# Fitting a minibinder to a Rhodococcus dehydrogenase

The surface this binder covers consists of an exposed strand edge, the loop that follows it, and a neighbouring helix ending in a charged loop. It belongs to a short-chain dehydrogenase/reductase from Rhodococcus opacus, possibly just one domain of the protein.

Target sequence: MVGLVNCAGTVMNEATADIALADFTRLHAVHIHGTLVWSQALVRSLDGRPGAIVNVGSIAGQFGHPRRIAYSSAKAAVHSMTKTMAVEWAAQGARVNAVAPG

Starting minibinder, 75 residues: GFIFRFTDPDEAARFLTRLFRAIRRRRARSPDLSAFVIASMEVDPETGRLRPEMRVRLDNFSEDDIRRIIREARR

This is the structural model for those sequences.
């Protein structure tokens, strides 16, 4: 078995009216860019063989959470990306799932 | 397990690519070998730079295989 867990780390608390665009962008790079690039590295190495990816989402990506506009939107994107990767890589036996810690 | 930290995401991406290639190469002879990577990324609060971290576990690999795989990943 070859497995990858994409577990983005950073959470940011900031009122939506006050968040700097640079901080918003940086949080998205952490969660979205990281999930994409590292999943690509795994699936390319599998060369059509089975493997497993678990993406760590969040309840905050499924429901509104005050002061977490960057984190919550990034985690919603992670859930969506997981669905696309799961569909695209199913034929080679790669399993892609998300978990939503609360 | 092993923990690897990086100063930028491009460095981390190259490491992960080489790591998985080395693992695939070794597993071709022994498909019962297992490997797991937990990837995370932090933001340095002082500089705003991204700091990737990889936690690597290689199950049933020999010590020599582990050293070879890590050396190749760090190339």
């Amino acid at each position: 078995m070859v497995g990858l867990v994409n577990c983005a780390g950073t959470v940011m608390n900031e009122a939506t009216a006050d968040i700097a665009l640079a901080d918003f962008t940086r949080l998205h790079a952490v969660h979205i860019h990281g999930t994409l690039v590292w999943s690509q590295a795994l699936v390319r190495s599998l060369d059509g063989r089975p493997g497993a990816i678990v993406n760590v989402g969040s309840i905050a990506g499924q429901f509104g959470h005050p002061r977490r506009i960057a984190y919550s939107s990034a985690k919603a994107a992670v859930h969506s990306m997981t669905k696309t990767m799961a569909v695209e890589w199913a034929a080679q036996g790669a399993r892609v799932n998300a978990v939503a810690p609360g | 397990g092993f923990i690897f930290r990086f100063t930028d995401p491009d460095e981390a991406a190259r490491f992960l690519t080489r790591l998985f290639r080395a693992i695939r190469r070794r597993r071709a002879r022994s498909p019962d070998l297992s490997a797991f990577v937990i990837a995370s990324m932090e933001v340095d609060p002082e500089t705003g730079r991204l700091r990737p971290e990889m936690r690597v576990r290689l199950d049933n690999f020999s010590e020599d295989d582990i050293r070879r795989i890590i050396r190749e990943a760090r190339r």

Every structure and effect on binding here is a computed estimate, presumably sensible but never measured. Each trial mutates the binder and is compared with the current lead, the best design so far. Mutations are dropped unless stated otherwise.

## 1. Positions 35 and 38

Binder Ala35 pairs its backbone with target Met1 and Gly3, and binder Ile38 rests on target Val5. Does lysine in place of Ala35, with valine in place of Ile38, favour binding or disfavour it?

Prediction: Strongly disfavours it. No reliable binding arrangement emerges. A long, charged side chain may disturb the strand pairing, though either mutation could be responsible.

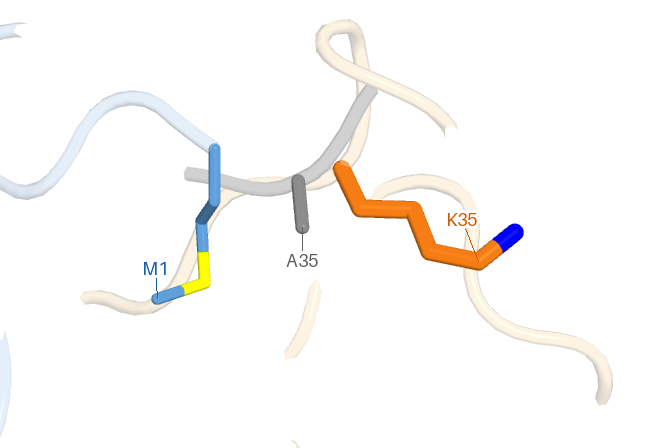
Lysine in place of Ala35 near target Met1, with the old side chain gray, the new one orange and target residues blue. Each close-up shows one of several predicted models, with close polar atoms joined by dashes; the description keeps to bonds found in a majority of the models.

## 2. Positions 41 and 42

In the binder's loop, Met41 lies against target Val30 and Trp38, and Glu42 hydrogen-bonds to target Thr10. What happens to complex formation with proline in place of Met41 and serine in place of Glu42?

Prediction: It is heavily disfavoured. Proline touches target Val30 and Gly34 but leaves Trp38, and serine finds no lasting partner. Both side chains are probably too short for their predecessors' jobs.

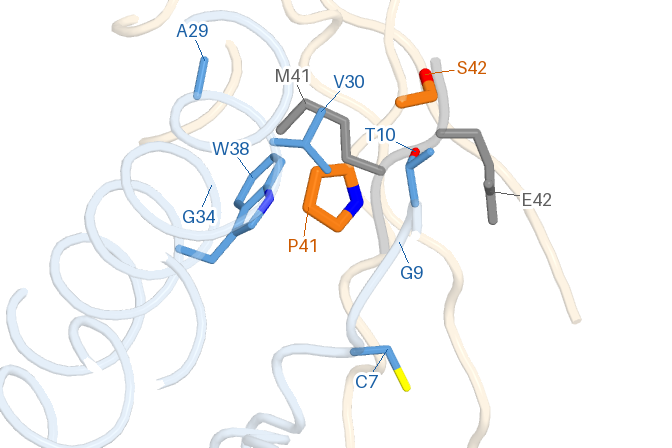
Proline in place of Met41 and serine in place of Glu42, near target Thr10, Val30, Gly34 and Trp38.

## 3. Positions 17, 20 and 24

On the binder's first helix, Thr17 grazes target Ala41, Phe20 contacts target Val2, Leu42 and Ser45, and Arg24 forms a salt bridge with target Asp47. Do glutamate in place of Thr17, leucine in place of Phe20 and asparagine in place of Arg24 make a better or worse binder?

Prediction: A better binder, and all three are carried forward. Glu17 stretches along target Ala41, Arg44 and Ser45, Leu20 keeps Leu42 and Ser45, and Asn24 hydrogen-bonds to the Ser45 backbone. The helices may fit together more closely, but no mutation can be credited alone.

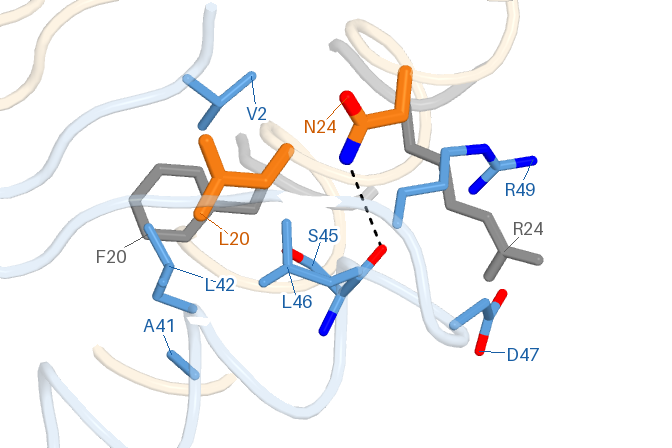
Leucine in place of Phe20 and asparagine in place of Arg24, near target Val2, Leu42, Ser45 and Asp47.

## 4. Positions 16, 24 and 36

Binder Leu16 sits against target Trp38 and Ala41, Asn24 bonds to the target's Ser45 backbone, and Phe36 covers target Met1. With methionine in place of Leu16, aspartate in place of Asn24 and valine in place of Phe36, is binding more or less avid?

Prediction: Much less avid. Methionine adds target Leu4, and aspartate trades the backbone bond for a salt bridge with target Arg49. However, binder Val36 and Ser34 both lose their packing against target Met1, which may outweigh those gains.

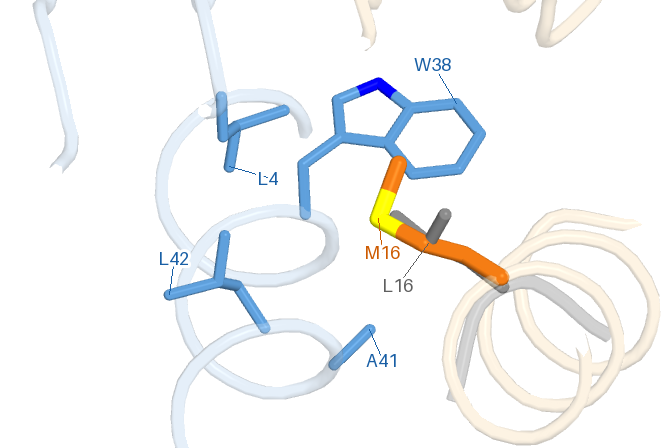
Methionine in place of Leu16, near target Leu4, Trp38, Ala41 and Leu42.

## 5. Positions 12 and 51

Binder Ala12 touches target Trp38, while binder Arg51 has no regular partner. Does glycine in place of Ala12, with lysine in place of Arg51, help or hinder binding?

Prediction: Neither, it seems, so the current lead stays. Glycine only skims target Trp38, binder Ala13 meets target Val37, and lysine remains unengaged. The lost methyl contact appears minor or compensated.

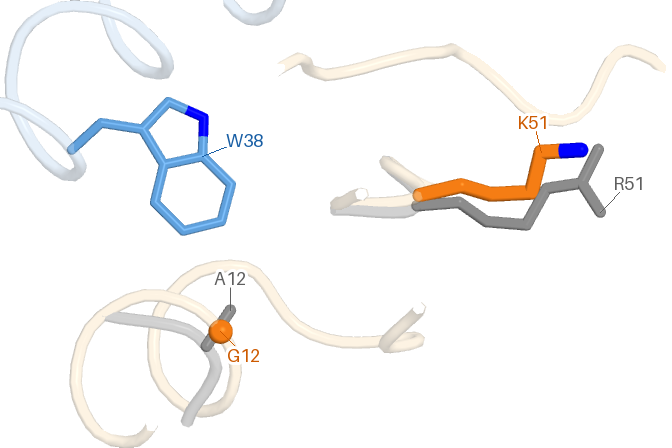
Glycine in place of Ala12 and lysine in place of Arg51, shown with target Trp38.

## 6. Positions 17, 40 and 53

Binder Glu17 spans target Ala41, Arg44 and Ser45. Binder Ser40 and Glu53 brush target Trp38, and Ser40 also brushes Cys7. How does complex formation fare with serine in place of Glu17, histidine in place of Ser40 and aspartate in place of Glu53?

Prediction: It is strongly disfavoured. Histidine settles against target Cys7 and aspartate changes little, but serine hardly reaches the target helix. Binder Arg21 also loses its bond to the target's Arg44 backbone. Length at position 17 plausibly matters.

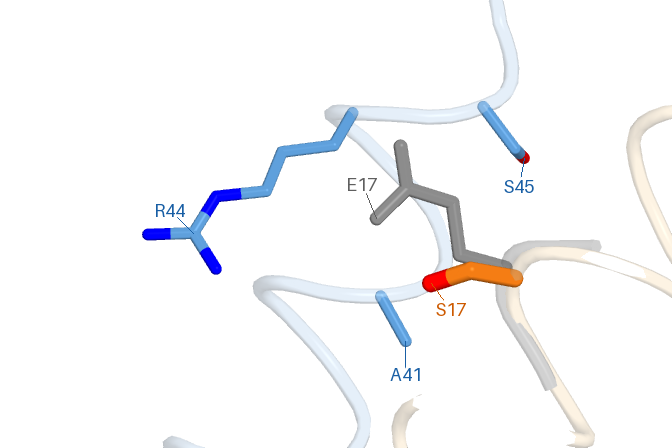
Serine in place of Glu17, near target Ala41, Arg44 and Ser45.

## 7. Positions 27, 53 and 54

Binder Arg27 lies over target Met1 and Val2. Binder Met54 presses on target Trp38, which Glu53 just brushes. Do glutamine in place of Arg27, glutamine in place of Glu53 and glutamate in place of Met54 improve or worsen the binder?

Prediction: They worsen it greatly, leaving no trustworthy placement on the target. Putting a charge where methionine covered an aromatic ring is one possible cause.

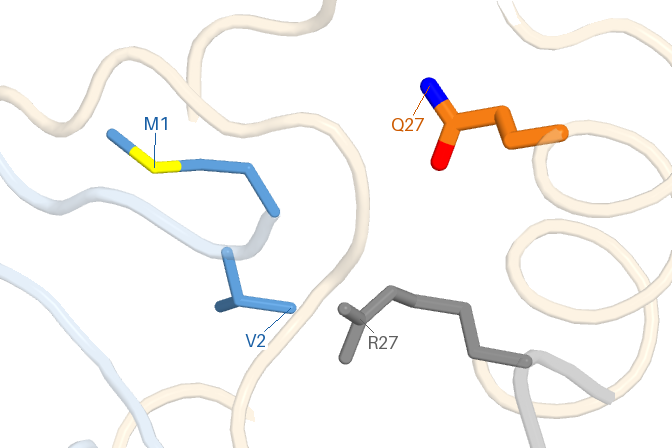
Glutamine in place of Arg27 near target Met1 and Val2, with the variant overlaid on the earlier design's pose.

## 8. Positions 21 and 41

Binder Arg21 bonds to the target's Arg44 backbone, touches Ser45 and pairs with Asp47. Binder Met41 contacts target Val30, Gly34 and Trp38. Does a variant with glutamate in place of Arg21 and glutamate in place of Met41 bind more or less avidly?

Prediction: Far less avidly. Glu21 has no stable contact, perhaps repelled by target Asp47. Glu41 gains a backbone bond to target Gly9, but its charge beside Val30 and Trp38 is probably costly.

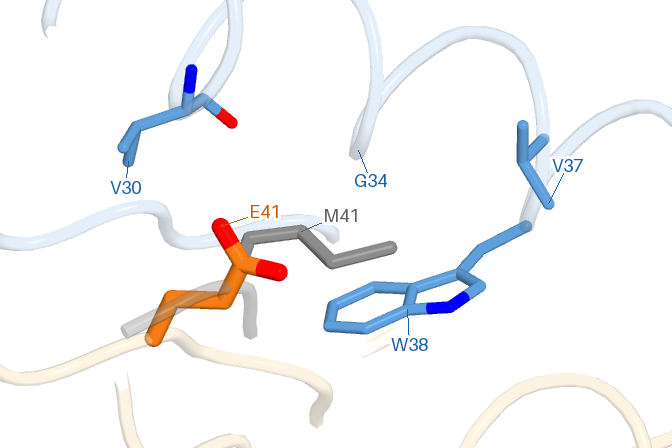
Glutamate in place of Met41, near target Val30, Gly34, Val37 and Trp38.

## 9. Positions 23, 27 and 41

Binder Ile23 grazes target Val2, Arg27 covers target Met1 and Val2, and Met41 meets target Val30, Gly34 and Trp38. Is binding favoured or disfavoured by methionine in place of Ile23, leucine in place of Arg27 and phenylalanine in place of Met41?

Prediction: Sharply disfavoured. Met23 and Phe41 keep their predecessors' partners, while Leu27 loses target Val2 and binder Ser34 stops leaning on target Met1. These small changes do not fully explain the drop.

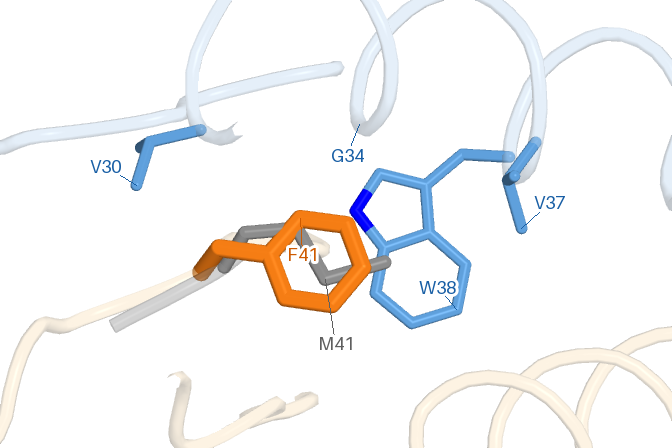
Phenylalanine in place of Met41, near target Val30, Gly34, Val37 and Trp38.

## 10. Positions 24, 27 and 50

Binder Asn24 bonds to target Ser45, Arg27 rests on target Met1 and Val2, and Leu50 touches target Ala29 and Val30. How do serine in place of Asn24, isoleucine in place of Arg27 and tyrosine in place of Leu50 affect complex formation?

Prediction: They heavily disfavour it. Tyrosine hydrogen-bonds to target His33 but gives up Val30, while serine and isoleucine make only glancing contacts. The shorter side chains may loosen this end of the binder's helix.

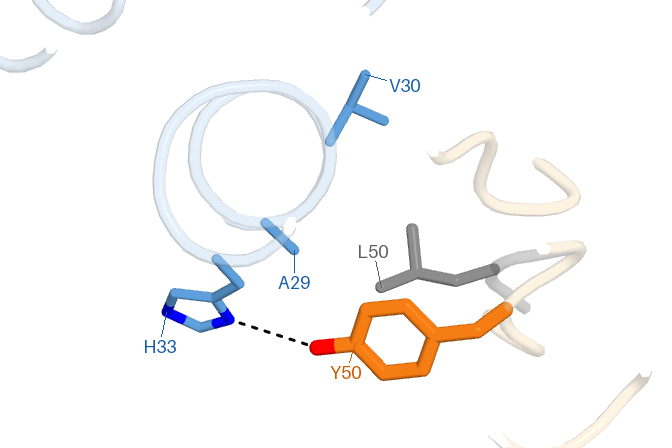
Tyrosine in place of Leu50, near target Ala29, Val30 and His33.

## 11. Positions 28 and 43

Binder Ala28 has no consistent partner, and binder Val43 leans on target Arg26. Do aspartate in place of Ala28 and proline in place of Val43 yield a better or worse binder?

Prediction: A better one, and both are carried forward. Asp28 forms a salt bridge with target Arg49, which binder Asn24 now also touches. Pro43 sits on target Val30, binder Met41 shifts from Val30 to Val37, and binder Glu42 bonds to the target's Gly9 backbone. Charge pairing and a stiffer loop could each contribute.

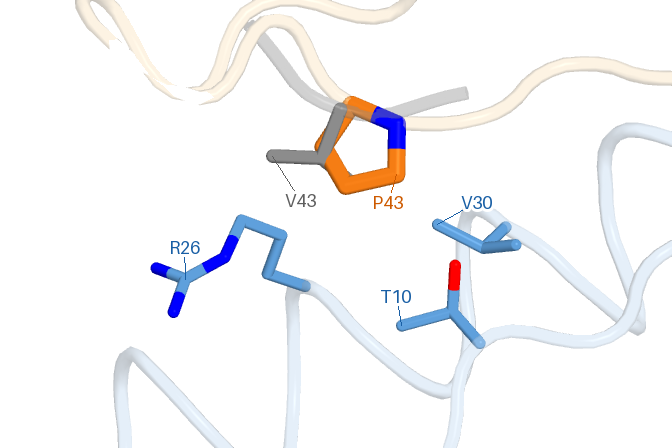
Proline in place of Val43, near target Thr10, Arg26 and Val30.

## 12. Positions 24 and 43

Binder Asn24 now rests against target Arg49, and Pro43 against target Val30. With aspartate in place of Asn24 and serine in place of Pro43, is the target held more or less avidly?

Prediction: Much less avidly. Aspartate touches target Arg49 without a salt bridge, and serine hydrogen-bonds to target Arg26. Binder Glu42 loses target Gly9, and Phe36 loses Met1. The loop may relax without proline, and an acid at 24 may sit poorly near target Asp47.

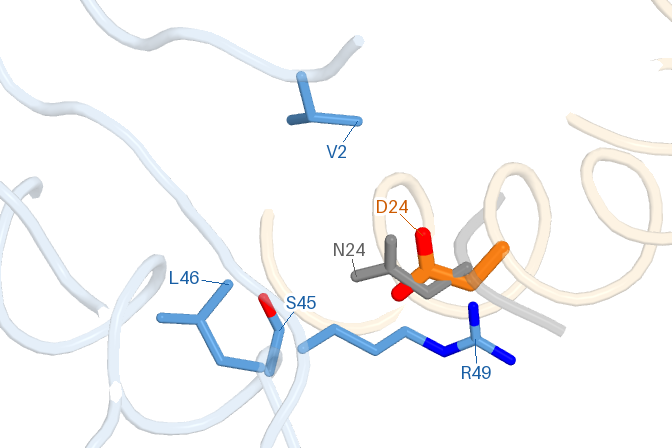
Aspartate in place of Asn24, near target Val2, Ser45, Leu46 and Arg49.

## 13. Positions 12, 13 and 35

Binder Ala12 touches target Trp38, Ala13 skims target Val37, Trp38 and Ala41, and Ala35 pairs with target Met1 and Gly3. Do aspartate in place of Ala12, arginine in place of Ala13 and leucine in place of Ala35 favour binding or disfavour it?

Prediction: Strongly disfavour it. Arginine reaches target Val37, but the binder shifts. Aspartate hardly touches target Trp38, leucine loses the backbone bond to Met1, and binder Glu17 and Leu20 shed helix contacts. There may be too little room for larger residues.

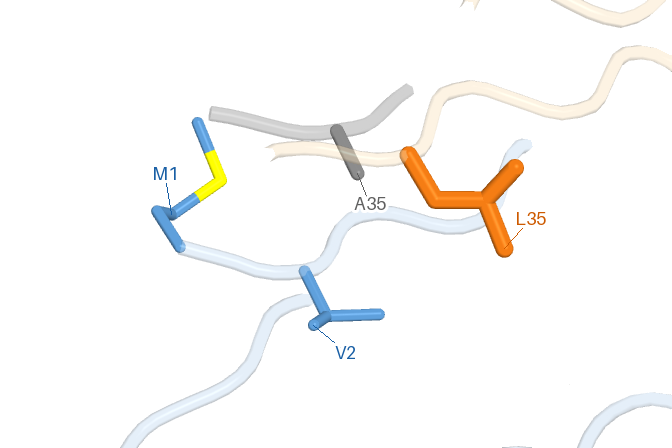
Leucine in place of Ala35, near target Met1 and Val2.

## 14. Positions 24, 42 and 43

Binder Asn24 touches target Arg49, Glu42 bonds to target Gly9 and Thr10, and Pro43 meets target Val30. What becomes of complex formation with arginine in place of Asn24, methionine in place of Glu42 and isoleucine in place of Pro43?

Prediction: It is greatly disfavoured. Arginine regains the salt bridge to target Asp47 but approaches the like charge of Arg49. Isoleucine contacts target Arg26 and Val30, while methionine cannot replace glutamate's hydrogen bonds. Repulsion and an unanchored loop may both contribute.

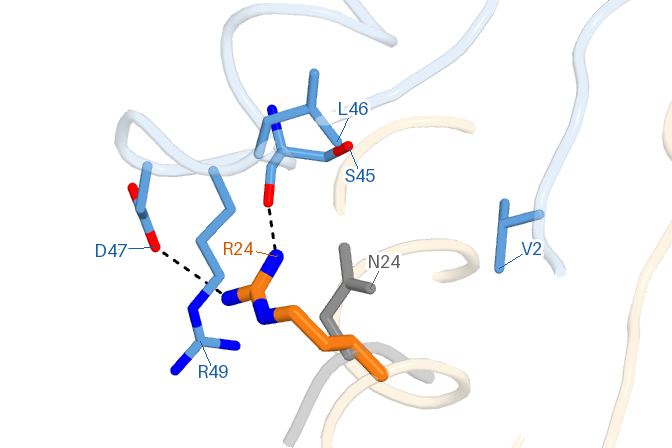
Arginine in place of Asn24, near target Ser45, Asp47 and Arg49.

## 15. Positions 13 and 37

Binder Ala13 skims the target helix. Binder Val37 pairs with target Gly3 and Val5 and rests on Leu4. Do leucine in place of Ala13 and tyrosine in place of Val37 make the binder better or worse?

Prediction: Far worse. Leucine engages target Val37, Trp38 and Ala41, and tyrosine adds target Val2 and Leu42 while keeping the strand pairing. Yet binder Glu17 loses its hold on the target helix, suggesting that the added bulk wedges the helices apart.

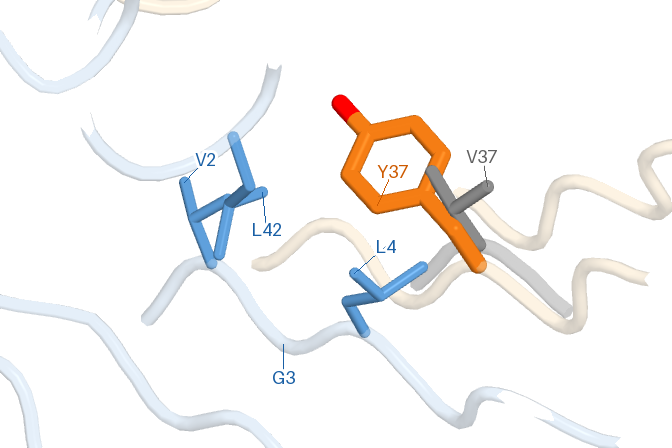
Tyrosine in place of binder Val37, near target Val2, Gly3, Leu4 and Leu42.

## 16. Positions 20 and 41

Binder Leu20 contacts target Leu42 and Ser45, and Met41 covers target Gly34, Val37 and Trp38. Does a variant with alanine in place of Leu20 and glutamate in place of Met41 bind more or less avidly?

Prediction: Much less avidly. Alanine scarcely reaches the target, glutamate lies against target Val30 and Trp38, and binder Glu42 loses target Gly9. An underfilled gap and a charge on a hydrophobic patch are likely causes.

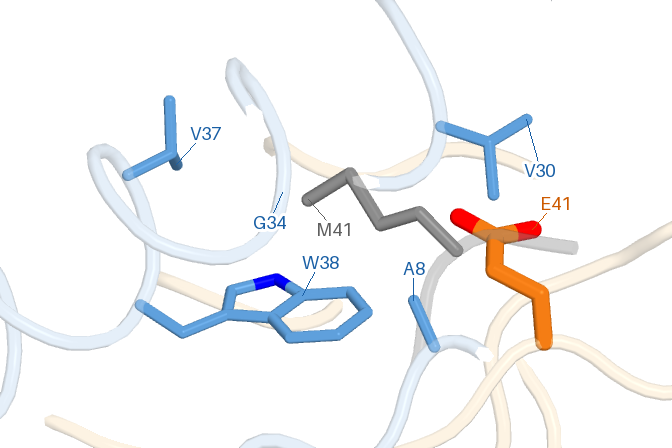
Glutamate in place of Met41, near target Ala8, Val30, Gly34, Val37 and Trp38.

## What the predictions favour

The best design comes from trial 11 and carries Glu17, Leu20, Asn24, Asp28 and Pro43. It is predicted to bind far better than the starting design, with a confidently modelled interface.

Final sequence: GFIFRFTDPDEAARFLERLLRAINRRRDRSPDLSAFVIASMEPDPETGRLRPEMRVRLDNFSEDDIRRIIREARR

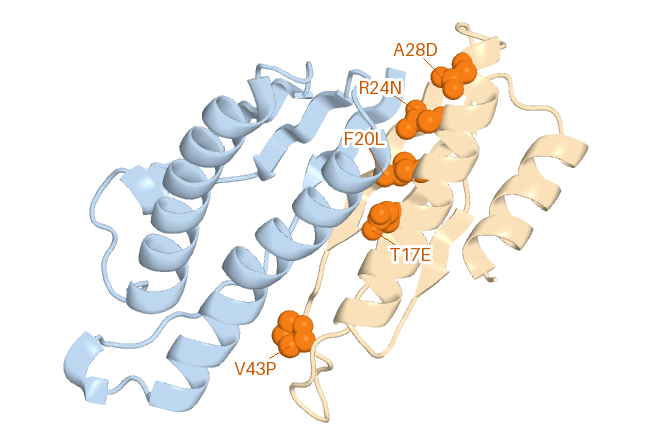
The final complex, with the target pale blue, the binder pale orange and side chains that differ from the start as orange spheres.

Because mutations came in groups, preferences at single positions are inferences. The predictions favour a binder strand whose Ala35, Val37 and Ala39 pair with the target backbone from Met1 to Cys7, with compact side chains at 35 and 37. Target Trp38 wants hydrophobic cover from binder Leu16, Met41, Pro52 and Met54.

Along its helix and the charged loop beyond, the target suits a small residue at binder position 13, a long glutamate at 17, leucine at 20 and neutral asparagine at 24. Binder Arg21 pairs with target Asp47, Asp28 pairs with Arg49, and the long Arg27 covers Met1 and Val2. In the binder's loop, the favoured arrangement has Glu42 bonding to target Gly9 and Thr10, with Pro43 and Leu50 on Val30.

The predictions argue against acids beside target Trp38, reversing the charge at binder position 21, shortening side chains that span the interface, and adding bulk that gains local contacts at the expense of the overall fit.